The target was a DUF2195 family protein from Pseudomonas.

Target sequence: MLRTRLLVCLCLLSPLACSAEDIRLDNELADCAAVRLAPLAVQGNLATVEGDVELSKPIGDCACFSALARYTSSVEVEGVEQVLQQGLVNLKTGGKKTLVLASDPALIQGETTILTLSCAPPL

Starting binder sequence: NYYFDDDDDFYYFYKFLKKFAKEKGLDVKVIFDGDTFYFFFYRNGDSVVIDDEEIYEAFYEKLREN

Predicted starting complex, target first:
């Protein structure tokens, strides 16, 4: 599968040739919260990723208003980011967090997914 | 240093999202999943994404009214 995809890229062929299930993490909170991402998963109609969060210090020390962070999931189509999902994640404690990347896995098929993590606005 | 341990803040934001969607002629689904809060807007079954800035600005405007 992987080697066949390299050949298809030369031929400008099908979306199945783009197997980039990679998630690029843009972690603005990296000084406080390290995140390791598991591979993309599909559960029913949802595309998800599990992030394992390790807190070296509370995210308030990274200028957040609270332990609440916000995330977005997007894809880049022809150089333009298109947001697919938004939400909030509680980082008061570390550990495993499951994030929804898309409400339909077909939306990220063949695309690089960009996951952005930043401070949530105060609630 | 920060305010997180107040379940009332999530409840107010949830109620706001329901109102916000209704005022825009949208449906909204809100999901709590342990440490994660996320939401979807729909128009006639089609997914609609609204910029975070528009959502939070409207939320803060509503808070100032109270």
């Amino acid at each position: 599968m992987l080697r066949t995809r390299l050949l298809v890229c030369l031929c400008l062929l099908s979306p199945l040739a783009c197997s980039a299930e990679d998630i690029r993490l843009d972690n603005e909170l990296a000084d406080c919260a390290a995140v390791r991402l598991a591979p993309l998963a599909v559960q029913g109609n949802l595309a998800t990723v599990e992030g394992d969060v390790e807190l070296s210090k509370p995210i308030g020390d990274c200028a957040c208003f609270s332990a609440l962070a916000r995330y977005t999931s997007s894809v880049e189509v022809e150089g333009v980011e298109q947001v697919l999902q938004q939400g909030l994640v509680n980082l008061k404690t570390g550990g495993k967090k499951t994030l929804v990347l898309a409400s339909d896995p077909a939306l990220i098929q063949g695309e690089t997914t960009i996951l952005t993590l930043s401070c949530a606005p105060p609630l | 240093n920060y305010y997180f341990d107040d379940d009332d803040d999530f409840y107010y934001f949830y109620k706001f999202l329901k109102k916000f969607a209704k005022e825009k002629g949208l449906d909204v689904k809100v999901i709590f999943d342990g440490d994660t809060f996320y939401f979807f807007f729909y128009r006639n079954g089609d997914s609609v994404v609204i910029d975070d800035e528009e959502i939070y600005e409207a939320f803060y405007e509503k808070l100032r009214e109270n």

All structures and outcomes here were computed, and none was measured in an assay.

Mutating the binder with F4→E, F39→Y, Y56→L and Y60→K left its predicted hold far looser, so the starting sequence remained the working design. These aromatics had rested on the target's L68, Q86, P121 and P122, respectively. Putting charges beside nonpolar surface may have been costly, but the mutant had no reliable pose to inspect.

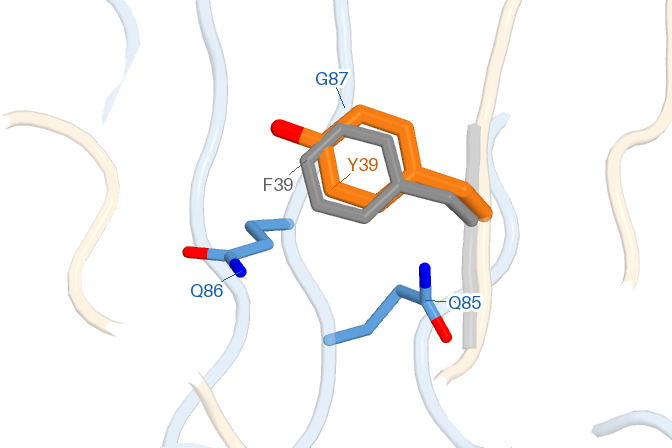
F39→Y beside target Q85, Q86 and G87, with the old side chain gray, the new one orange and the target's residues blue. These views use one predicted model apiece and draw its polar contacts as dashes; a bond that most other predictions lack is treated as absent in the text.

Between the working design and the Y38→S, F40→V mutant, the better predicted binder was the mutant, which took its place. Both positions lay on the binder's second strand, which paired with the target's backbone. S38 still reached target V100, while V40 gave up target S103 and only grazed L84 and Q85. Smaller side chains probably let the strand seat more comfortably.

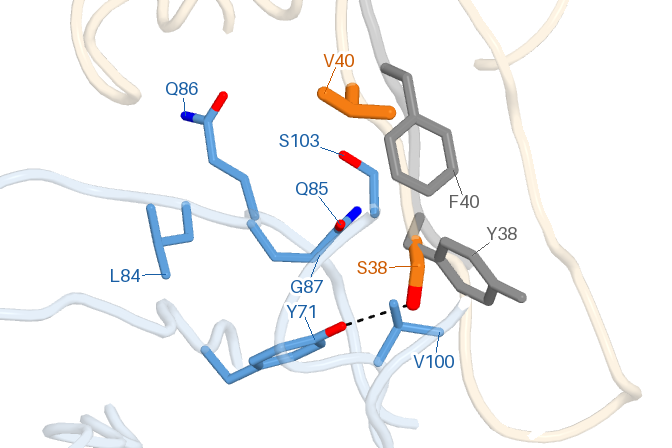
Y38→S and F40→V near target Y71, Q85, V100 and S103.

With F13→Y and S38→Q, predicted association was strongly disfavored relative to the working design. No convincing complex emerged. F13, in the first helix, had lain against target L88, an awkward neighbor for a hydroxyl, and glutamine may have crowded the space beside target V100.

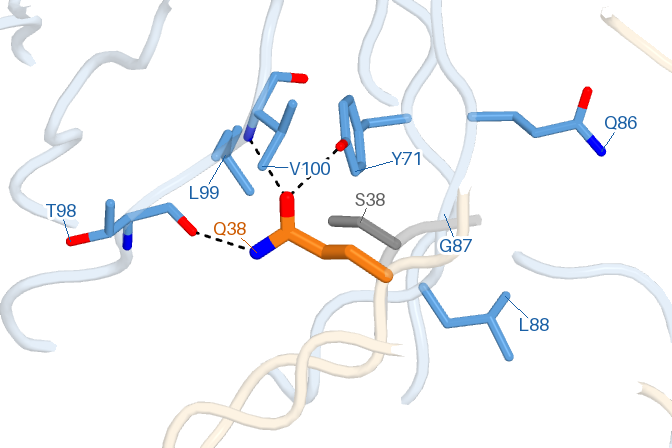
S38→Q among target Y71, L88 and V100.

F10→A with S38→G loosened the modelled hold. A10, in the first helix, could not reach target L68 as the phenylalanine had, and G38 lost target V100. Glycine also tends to destabilize strands, so small size alone may not have been enough there.

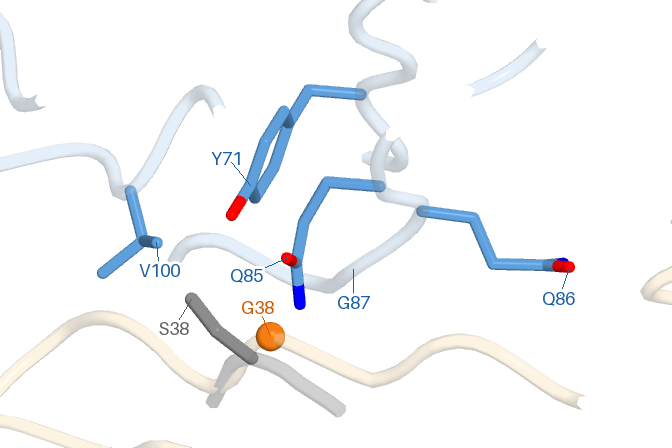
S38→G near target Y71, Q85 and V100.

The Y2→F, S47→I mutant was predicted to bind better than the working design and replaced it. Neither loop position had been making steady contact. F2 now just brushed target L123, while I47 settled against target L84, a nonpolar pairing that seemed the likelier source of the gain.

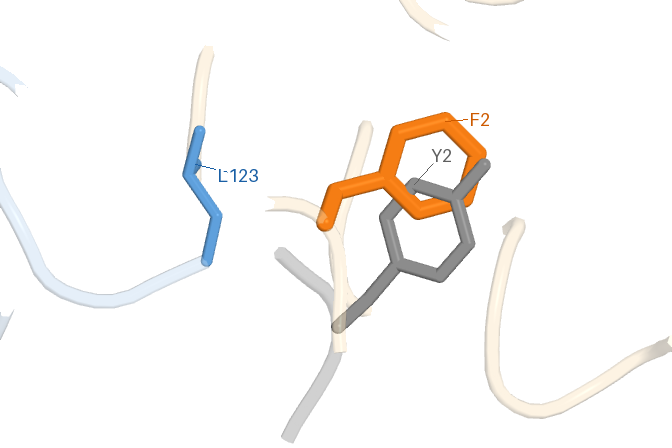
Y2→F near target L123, with the old binder laid onto the new pose.

For the binder carrying Y3→L, V40→S and I47→Y, computed association was less favorable. Y47 actually added hydrogen bonds to target L84 and S103 and reached L107. However, L3 lost the backbone hydrogen bond to target N90, and S40 hardly met target Q85, where valine had packed. Those losses may have outweighed the new bonds.

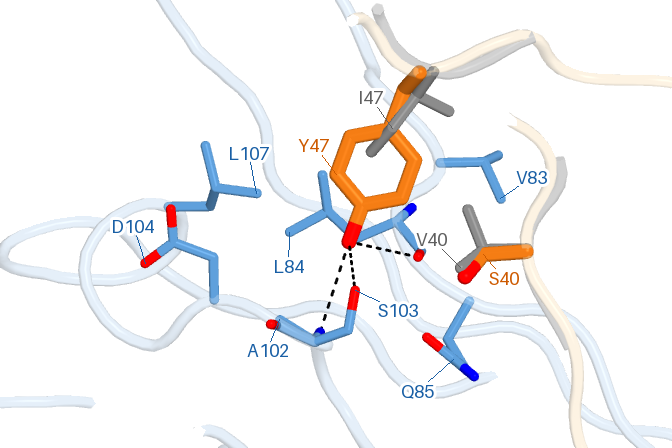
I47→Y and V40→S near target L84, Q85, S103 and L107.

Y3→V and F39→S left the predicted grip much looser. V3 kept its backbone bond to target N90 but no longer touched S66. S39 still hydrogen-bonded through its backbone, yet the ring's packing over target Q86 and G87 was gone. Glycine leaves an open patch on a strand, which an aromatic ring can cover and serine cannot.

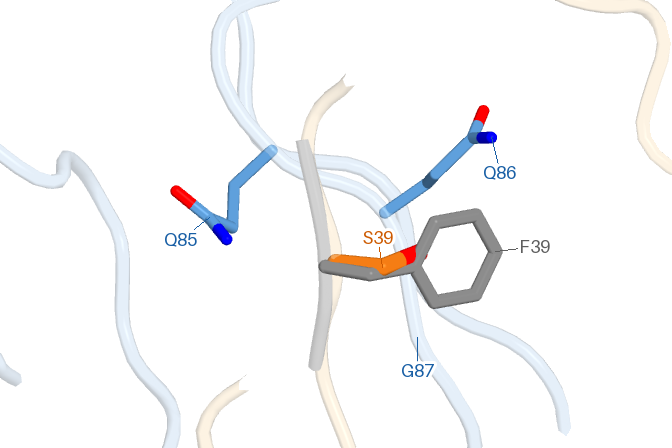
F39→S opposite target Q85, Q86 and G87.

Against the F4→L, V40→Y mutant, the working design was the better predicted binder. F4 had spanned target L68, L88 and L123 and made a backbone bond to N90, whereas leucine retained only L68. Y40 swapped target Q85 for S103, and the binder's I47 came off target L84. Both nonpolar patches thus seemed less well covered.

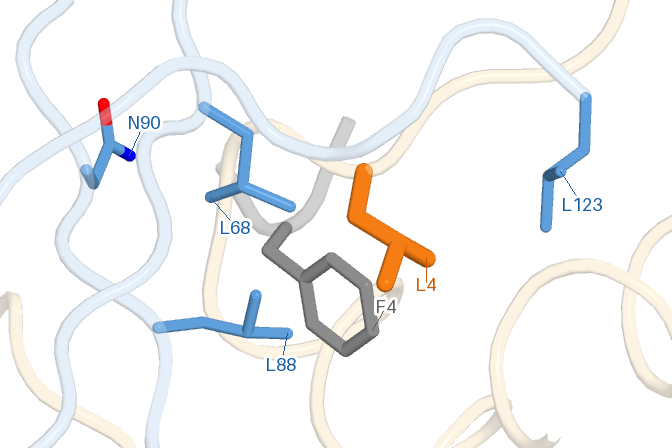
F4→L among target L68, L88, N90 and L123.

With N1→E, F2→Y, V40→S and Y56→V, association was disfavored in the prediction. The first two residues lost their faint contact with target L123, and S40 traded packing on target Q85 for a hydrogen bond. In the second helix, V56 kept target P121 but not L88 or L123, apparently being too short to bridge them.

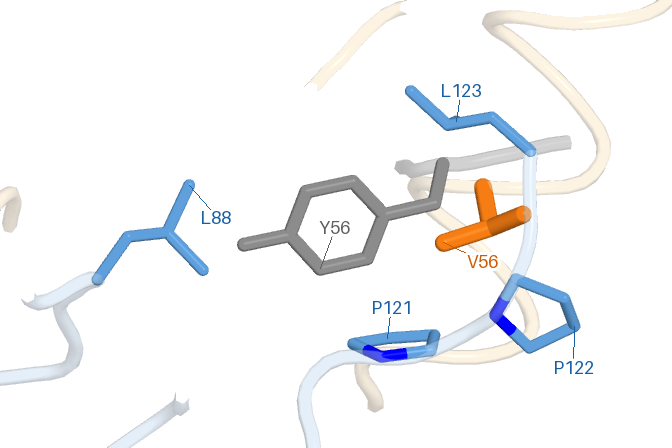
Y56→V near target L88, P121 and L123.

K29→N, F37→I and Y56→M tightened the predicted hold, and all were carried forward. N29, on the first strand, hydrogen-bonded to target S103, where lysine had merely packed. I37, a good strand former, kept the backbone pairing with target L88 and added side-chain contact. Flexible M56 lost target L88 but still reached P121 and L123. Which mutation mattered most was unclear.

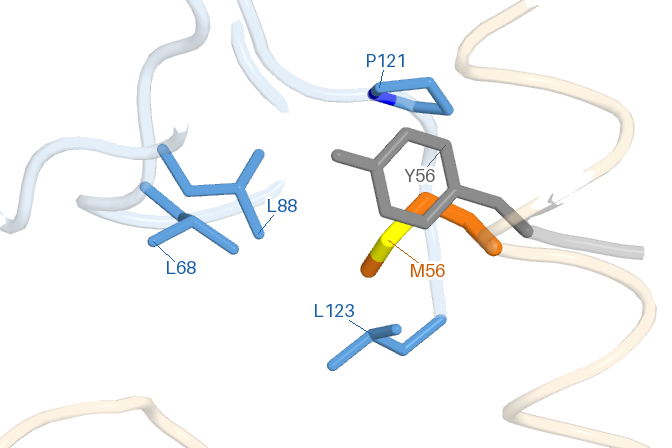
Y56→M near target L68, L88, P121 and L123.

Between the Y3→R, D33→H, E53→R mutant and the working design, neither was clearly the better predicted binder, so the working design stayed. Position 3 had no steady contact either way. H33 still touched target T98 without the hydrogen bond, and R53 gave up the salt bridge to target R70. These polar contacts therefore looked dispensable.

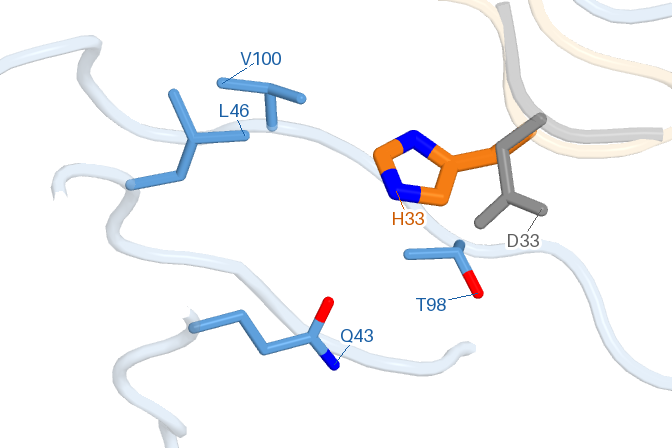
D33→H beside target L46, T98 and V100.

For the binder carrying D35→N, F39→D, D52→E and M56→L, predicted association was heavily disfavored. The pose was too uncertain to read. Still, N35 could not preserve the salt bridge to target K97, and D39 put a charge where a ring had covered target G87. The subtler mutations lay at positions that had faced target R70 and P121.

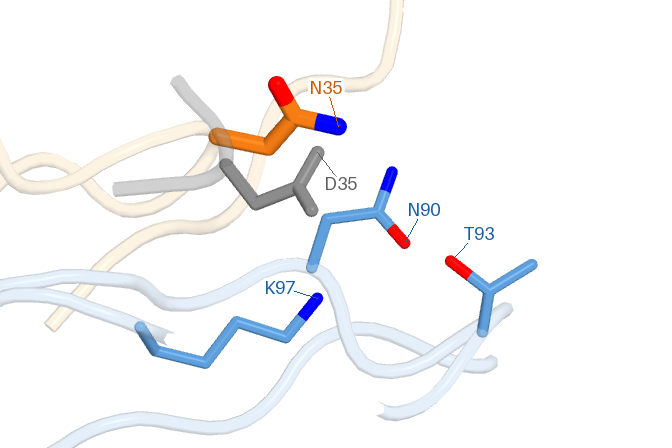
D35→N near target N90, T93 and K97, with the mutant laid onto the earlier design's pose.

F2→Y, D5→F, D52→T and Y60→K made the modelled hold tighter, giving a new working design. F5 took over target L68 and the backbone bond to N90 from the binder's F4 and also reached target L123, a patch better suited to a ring than to aspartate. F4 moved to target K92, and Y2 to G60, S66 and A67. T52 lost the salt bridge to target R70 but kept the hydrogen bond to Q86, and K60 still lay on target L123.

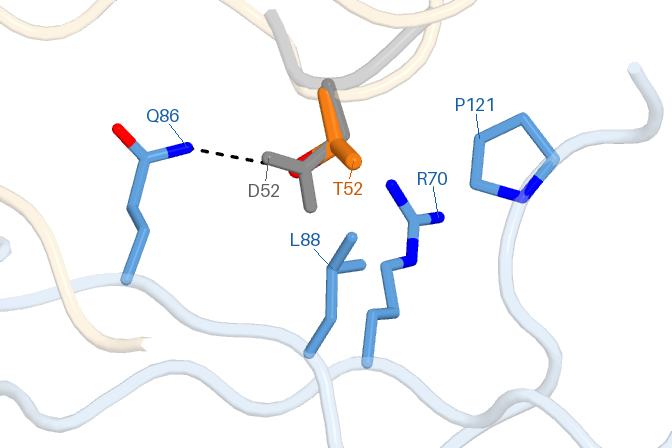
D52→T near target R70, Q86 and P121.

The N1→G, Y2→L mutant was the better predicted binder of the next pair and became the working design. Residue 1 was marginal before and after, while L2 left the target's G60, S66 and A67 for L123. The binder's M56 also reached target L88. Leucine plausibly helped close the nonpolar cluster around the target's C-terminus.

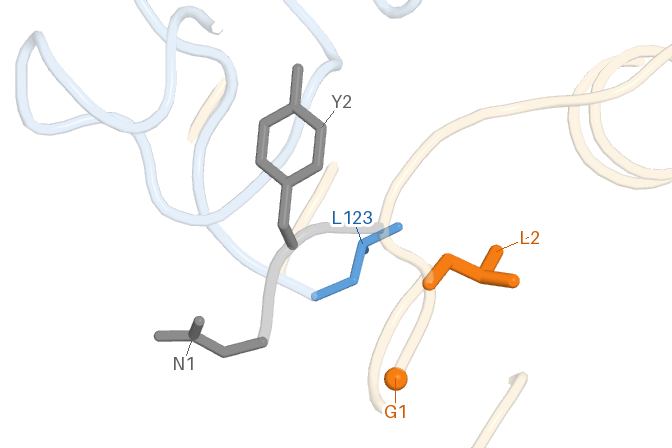
Y2→L and N1→G near target L123, with the old binder laid onto the new pose.

With L2→Y and F13→L, computed association was disfavored relative to the working design. Y2 swung from target L123 back to G60, S66 and A67, and L13 scarcely reached target L88. Either could have thinned the hydrophobic packing.

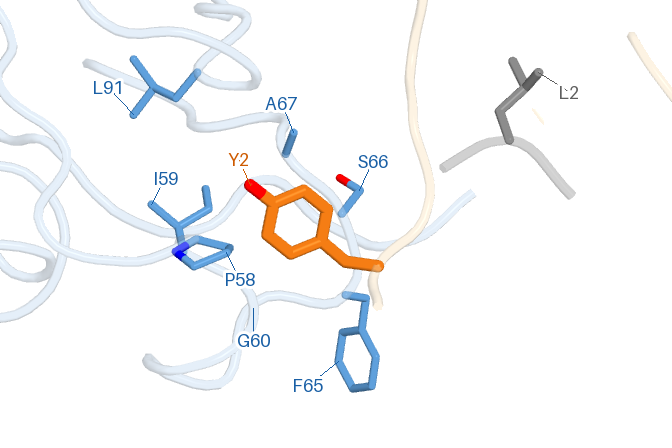
L2→Y near target G60, S66 and A67, with the old binder laid onto the new pose.

G1→L, T36→V, S38→Y and F39→L left the predicted hold far looser. No dependable pose was found. Residue 1 had been peripheral, but the others lay along the pairing strand. Valine lacked the hydroxyl for T36's bond to the backbone of target T98, tyrosine restored bulk where S38 had hydrogen-bonded to target Y71, and leucine removed the ring over target G87.

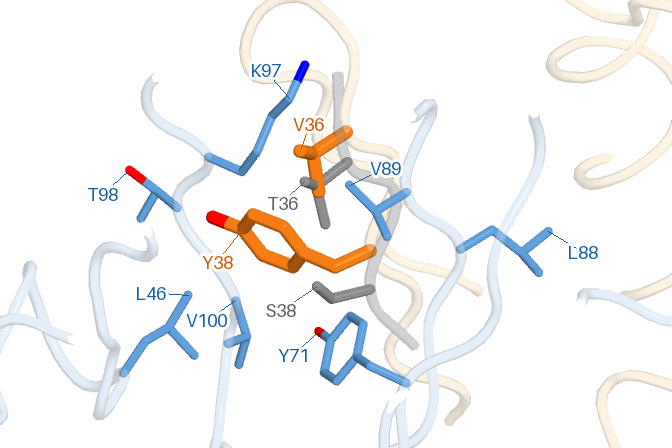
T36→V and S38→Y among target Y71, V89, T98 and V100.

Compared with the F13→L, I37→V, F39→Y mutant, the working design was expected to bind better. Y39 reproduced the phenylalanine's contacts, and V37 kept its backbone pairing. Both L13 and V37 drew back from the side chain of target L88, however, which suggested that this leucine needed fuller cover.

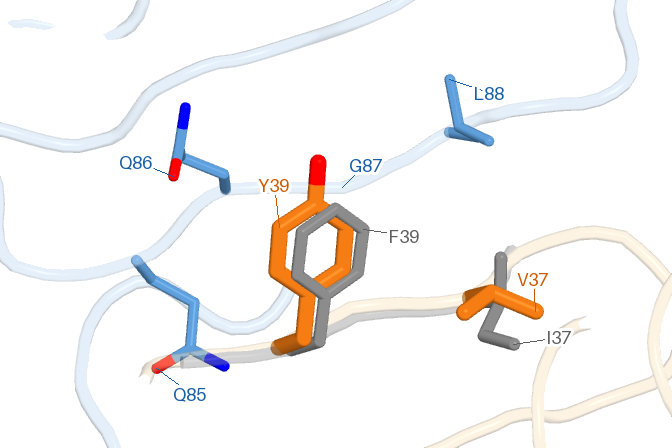
F39→Y and I37→V opposite target Q86, G87 and L88.

For the binder carrying L2→A, F13→N, I37→L and F39→P, predicted association was much less favorable. L37 preserved isoleucine's contacts, but A2 lost target L123 and N13 lost target L88. Proline, having no amide hydrogen, broke the backbone pairing with target Q86 and also left G87 uncovered.

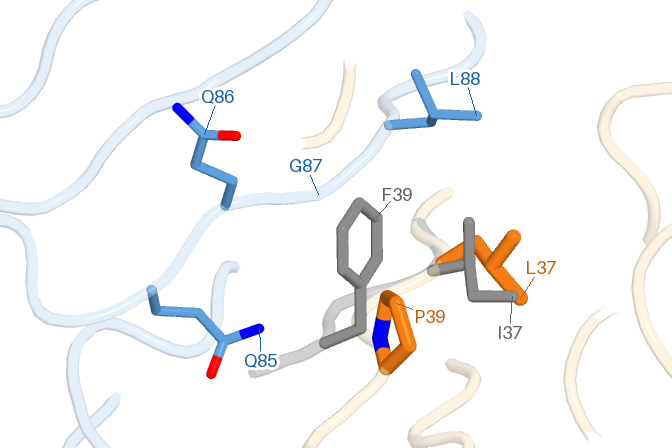
F39→P and I37→L opposite target Q85, Q86, G87 and L88.

L2→Y with I37→V loosened the modelled hold. This time V37 kept both its pairing and its packing with target L88, while Y2 again abandoned target L123 and the binder's Y3 lost its pairing with target A67. That pointed toward position 2, though it had not been changed alone.

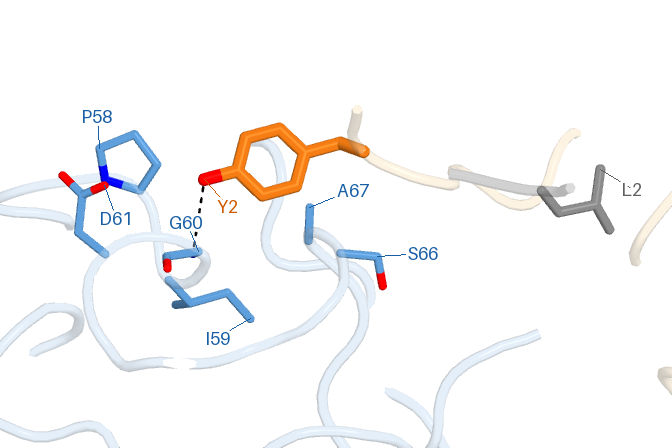
L2→Y near target G60, S66 and A67, with the old binder laid onto the new pose.

The best design overall was the one completed by N1→G and Y2→L. It had a confidently modelled interface and was predicted to bind far better than the start.

Final binder sequence: GLYFFDDDDFYYFYKFLKKFAKEKGLDVNVIFDGDTISFVFYRNGDIVVIDTEEIMEAFKEKLREN

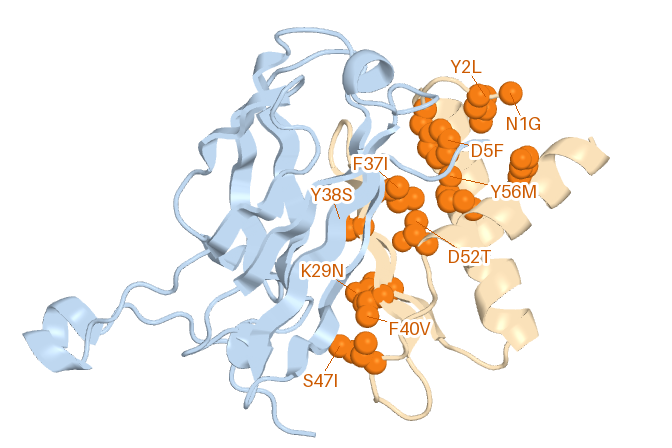
The whole final complex, with the target pale blue, the binder pale orange and side chains that differ from the start as orange spheres.

Since mutations always came in groups, preferences at single positions remained inferences. The predictions favored a binder whose residues 35 to 39 paired with the target's strand from N90 to Q85. Along that stretch they favored D35 by target K97, threonine at 36, isoleucine at 37, a small serine at 38 and phenylalanine at 39 over target G87, followed by a compact valine at 40. They also favored hydrophobic cover for the target's L68, L88, P121 and L123, supplied by the binder's L2, F5, F13 and M56, with I47 on target L84.

Salt bridges to target R70 seemed to matter less, and extra hydrogen bonds did not appear to make up for lost packing. The predictions argued against bulk or glycine at binder position 38, shortening 56 to valine or leucine, and replacing F13 or F39, especially with a small, polar or backbone-breaking residue.